# Side-chain swaps in a minibinder against YfeR

The target is the LysR family transcriptional regulator YfeR, from Pseudomonadota.

Target sequence: MNYSLRQLKVFVTVARVKSFSRAGESIGLSQSAVSHSVKELEHQTGVRLLDRTTREVVLTEAGQQLAARLERLLDELNGTLREAGRVGQQLMGTVRVAASQTISAHLIPQCIAYSNRRYPEIDFVLHDRPQQWVLESIRQGEVDFGIVIDPGAATDLQCEAVLAEPFPAALPLRSPFR

Starting binder: MLTALQQVRRKIATIQRKAERARRKGSSDYRSYQFALAFLELFEEKLDSGADPDEDVRPLNLRIVFPPPEDAR

Every structure and every effect on binding described here is computed rather than measured.

## The second helix and the strand

Problem: Binder F39 rests on target C111, I147 and V162, and binder F66 on target F145, Q158 and E160. What do F39->M and F66->Y do together?

Solution: Predicted binding is essentially unchanged, and the parent sequence stays. Both new side chains keep the old partners, suggesting that these sites tolerate similar chemistry.

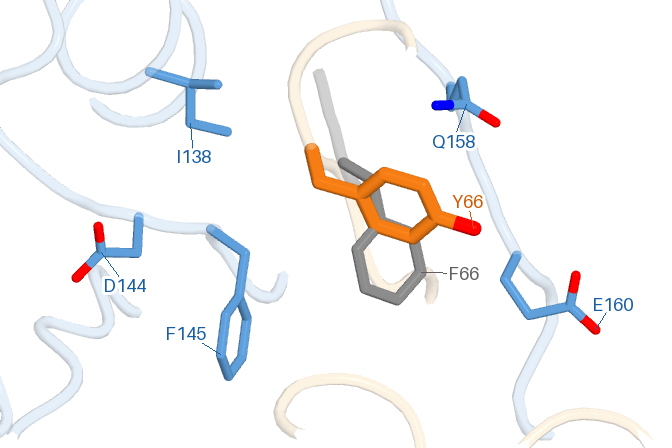
F66->Y near target F145, Q158 and E160, with the old side chain gray, the new one orange and target residues blue. In every panel, a dashed line is a polar contact in that particular model; some don't hold up in repeat predictions, and the text doesn't count them.

Problem: In the binder's second helix, Y30 lies against target Q90 and L91. What follows from Y30->E?

Solution: The mutant is predicted to bind more tightly and becomes the parent sequence. E30 finds no lasting partner, but the binder shifts, bringing its F35 onto target L91 and its A36 onto target F145. The benefit may come from this repositioning.

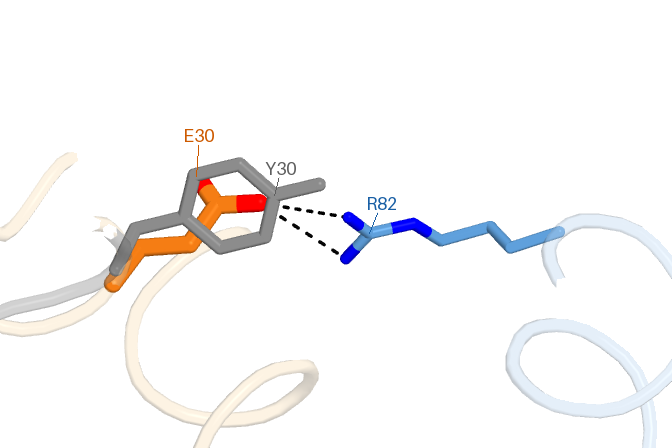
Y30->E near target R82, with the old binder overlaid on the new pose.

Problem: Binder E45 forms a salt bridge with target R118, while binder loop residue P67 touches target I138 and hydrogen-bonds through its backbone to Q158. How does E45->K with P67->A fare?

Solution: This is a poorer predicted binder and is dropped. The salt bridge disappears, A67 only grazes the target, and a shift puts binder R31 near the like-charged target R82. Either swap could be responsible.

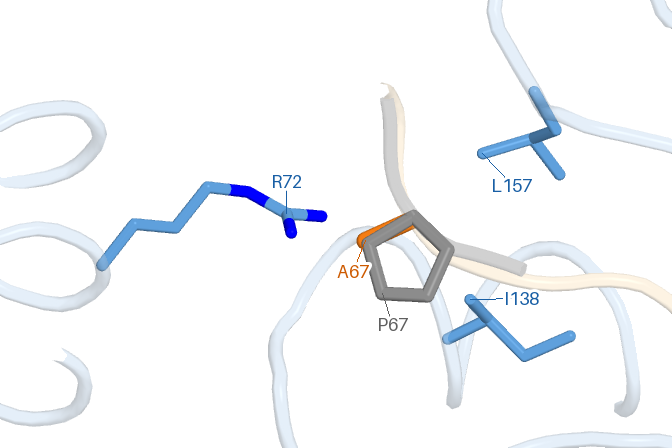
P67->A near target R72, I138 and L157, with the old binder overlaid on the new pose.

Problem: Binder F35 touches target L91 and V95. On the binder's strand, R63 lies against target P151 and A161 and pairs with the V148 backbone. What comes of F35->R with R63->W?

Solution: Predicted binding is far tighter, and both swaps enter the parent sequence. R35 forms a salt bridge with target D144 and hydrogen-bonds to the backbones of Q90, M92 and T94, which phenylalanine's side chain cannot do. W63 adds packing against target V148, C159 and E160. Both plausibly help, but neither is tested alone.

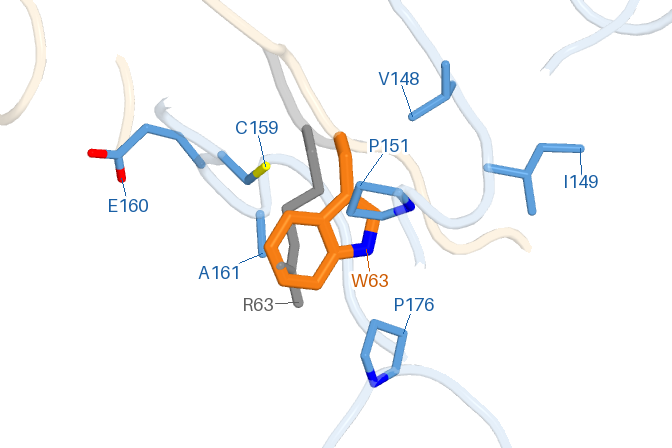
R63->W among target V148, P151, C159, E160 and A161.

## Contacts along the target's strands

Problem: In the binder's first helix, K11 touches target V162 and forms a salt bridge with E160. What does K11->V change?

Solution: The mutant is predicted to bind about as tightly, so K11 stays. Valine keeps only the V162 contact, which suggests that this salt bridge is dispensable.

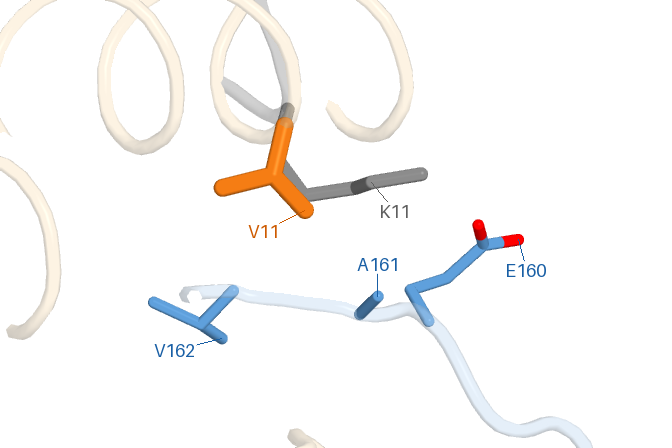
K11->V beside target E160, A161 and V162.

Problem: Binder W63 covers target V148, P151 and C159 through A161, while binder V65 nestles among target L135, I138, L157 and C159. What happens with W63->E and V65->I?

Solution: Predicted binding holds level, and neither swap is kept. E63 covers less surface, I65 additionally reaches target V148, and both retain their backbone hydrogen bonds. Strand pairing may matter more than the large ring, or the swaps may offset each other.

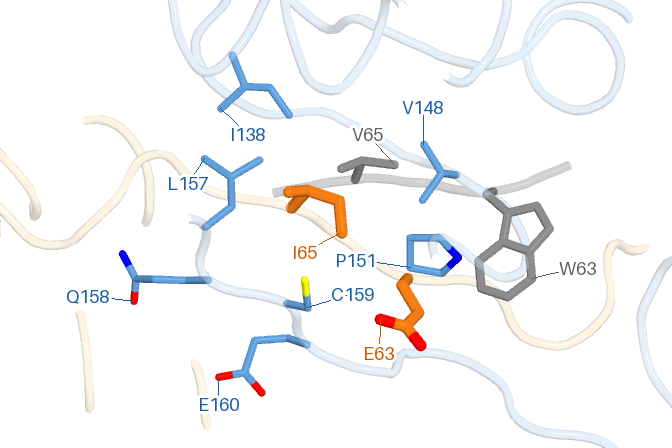
W63->E and V65->I near target I138, V148, P151 and L157.

Problem: Binder F43 sits against target L107, C111 and L163, and binder loop residue P68 against target L157. How does F43->W with P68->H compare?

Solution: The mutant is predicted to bind more weakly and is set aside. W43 adds target V162, which binder L40 loses, and H68 meets target D156 instead of L157. Crowding by tryptophan or the loss of proline's rigidity could explain the result.

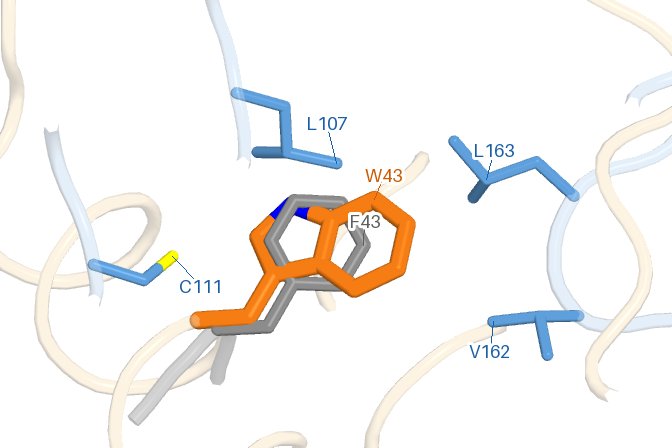
F43->W among target L107, C111, V162 and L163.

Problem: Binder R35 bonds to target D144 and the backbones of Q90, M92 and T94, while binder V65 occupies the patch around target I138. What is the effect of R35->Y with V65->W?

Solution: A poorer predicted binder results, and the parent sequence stands. Y35 keeps the M92 hydrogen bond but loses the others and the salt bridge. W65 leaves I138 and spreads toward target P151 and A154. Lost polar bonds and excess bulk are both plausible causes.

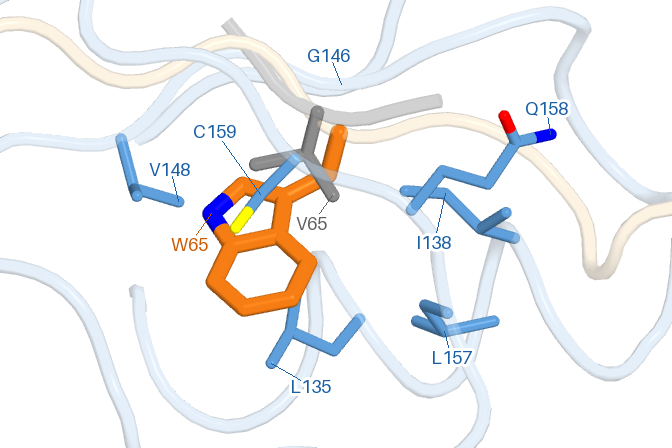
V65->W near target L135, I138, L157 and C159.

Problem: Binder A36, in the second helix, rests on target F145. Does A36->S alter anything?

Solution: Predicted binding hardly moves, and alanine stays. Serine touches the same ring, probably because it is nearly as small.

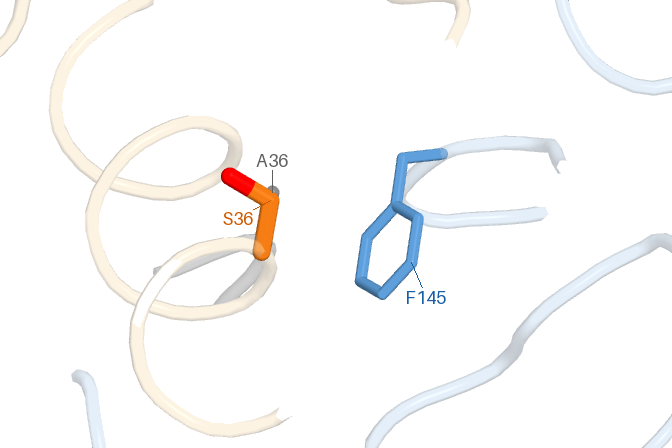
A36->S beside target F145.

Problem: Binder loop residue L60 touches target I149, and binder W63 spans target V148, P151 and C159 through A161. What do L60->Y and W63->F produce?

Solution: The mutant is a comparable predicted binder and is not adopted. Y60 only brushes the target, while F63 keeps its backbone bond and picks up target I149 and D150. The smaller ring may make up for what the loop loses.

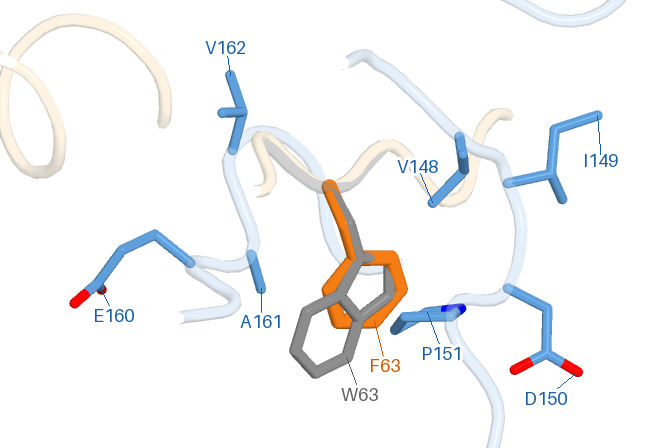
W63->F near target V148, I149, D150 and P151.

## Both helices and the strand

Problem: At the binder's N-terminus, M1 touches target P166, and in its first helix R23 forms a salt bridge with target E83. How does M1->G with R23->A turn out?

Solution: This is a better predicted binder, and it becomes the parent sequence. G1 has no persistent contact, A23 only skims target E83 and R86, and binder E30 now lies against R86. Removing a positive charge near R86 may help, although the contacts do not settle which swap matters.

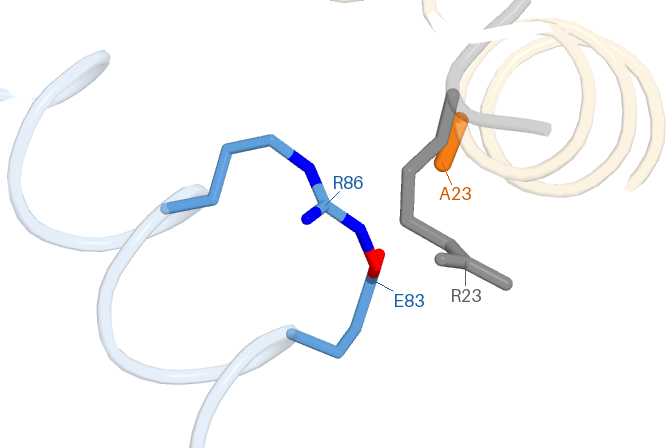
R23->A near target E83 and R86.

Problem: Binder L47, in the second helix, has no regular target partner, while binder F66 touches target F145 and Q158. What follows from L47->K with F66->Y?

Solution: The mutant is predicted to bind far more weakly and is discarded. K47 stays clear of the target, Y66 adds target E160, and binder L62 loses its packing on target I147 and V162. Since F66->Y is tolerated alongside F39->M, suspicion falls on lysine disturbing the binder's own packing, though that swap is not isolated.

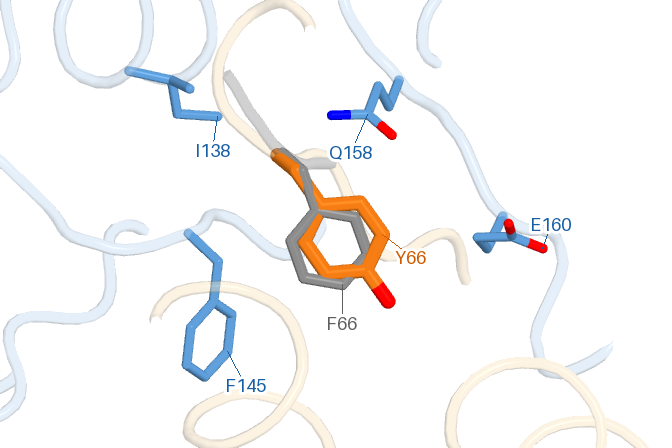
F66->Y near target I138, F145, Q158 and E160.

Problem: The methyl group of binder A36 meets target F145. What does A36->G do?

Solution: Predicted binding is much the same, and the parent sequence is retained. Glycine scarcely reaches F145, so this contact seems to contribute little.

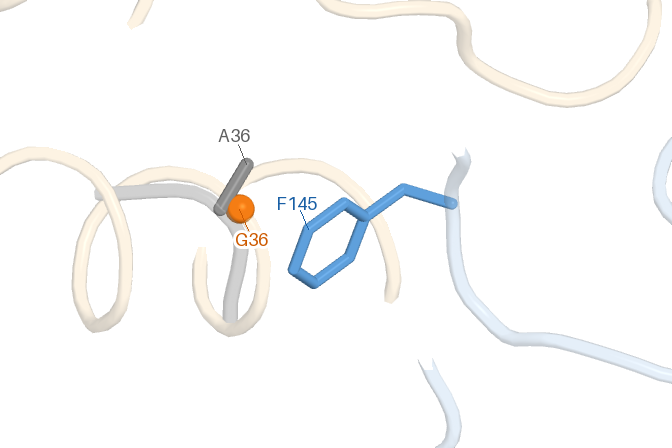
A36->G beside target F145.

Problem: Binder K11 pairs with target E160 and touches V162, while binder W63 lies across target V148, P151 and C159 through A161. What results from K11->L with W63->F?

Solution: Weaker binding is predicted, so neither swap is carried forward. L11 keeps its packing without the salt bridge, F63 stops packing on target V148 and C159, and binder L62 loses packing on target I147 and V162. Other mutants tolerate F63 or the missing bridge, so the cause may be leucine itself or the combination.

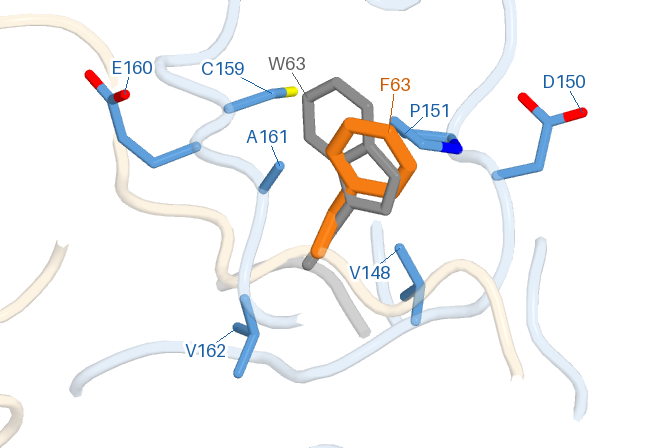
W63->F near target D150, P151, E160 and A161.

Problem: Binder A36 contacts target F145, and binder W63 the surface around target P151 and A161. How does A36->G with W63->T fare?

Solution: The mutant is predicted to bind about as well, leaving the parent sequence in place. G36 makes only glancing contact, while T63 preserves the backbone bond to target V148 and most of tryptophan's partners. Threonine's preference for strands may help it substitute.

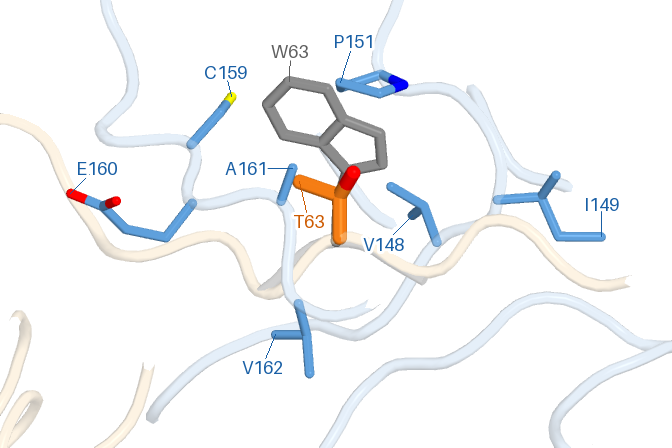
W63->T near target V148, P151, C159 and A161.

## The whole interface

The best design in the series carries M1->G, R23->A, Y30->E, F35->R and R63->W. It is predicted to bind far more tightly than the starting binder, with a confidently modelled interface.

Final binder: GLTALQQVRRKIATIQRKAERAARKGSSDERSYQRALAFLELFEEKLDSGADPDEDVRPLNLWIVFPPPEDAR

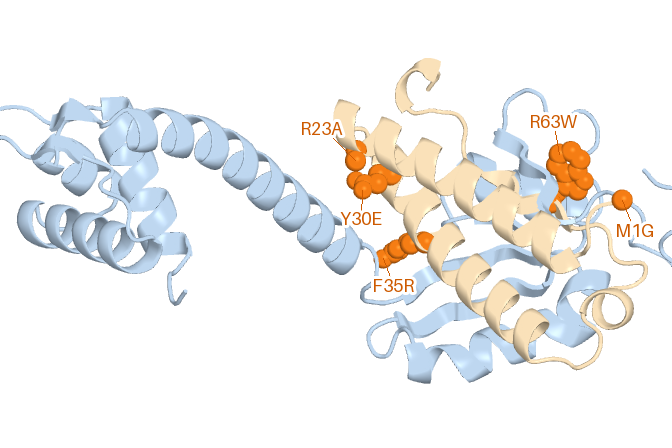
The final complex, with the target pale blue, the binder pale orange and side chains that differ from the start as orange spheres.

The predictions favor a binder strand, L62 through F66, that pairs with the target's backbone and places a modest hydrophobic side chain at position 65 against target L135, I138 and L157. In the binder's second helix, they favor arginine at 35 for target D144 and the nearby backbone, hydrophobic residues at 39 and 43 around target C111, and glutamates at 41 and 45 facing target R118. Binder E30 and a small residue at 23 appear to suit the area around target R86.

Binder position 36 accepts several small residues, and 63 appears to take varied side chains while its backbone stays paired. On the evidence of paired swaps only, the predictions disfavor binders with lysine at 45 or 47, tryptophan at 43 or 65, tyrosine at 35, replacements for P67 or P68, or L11 combined with F63.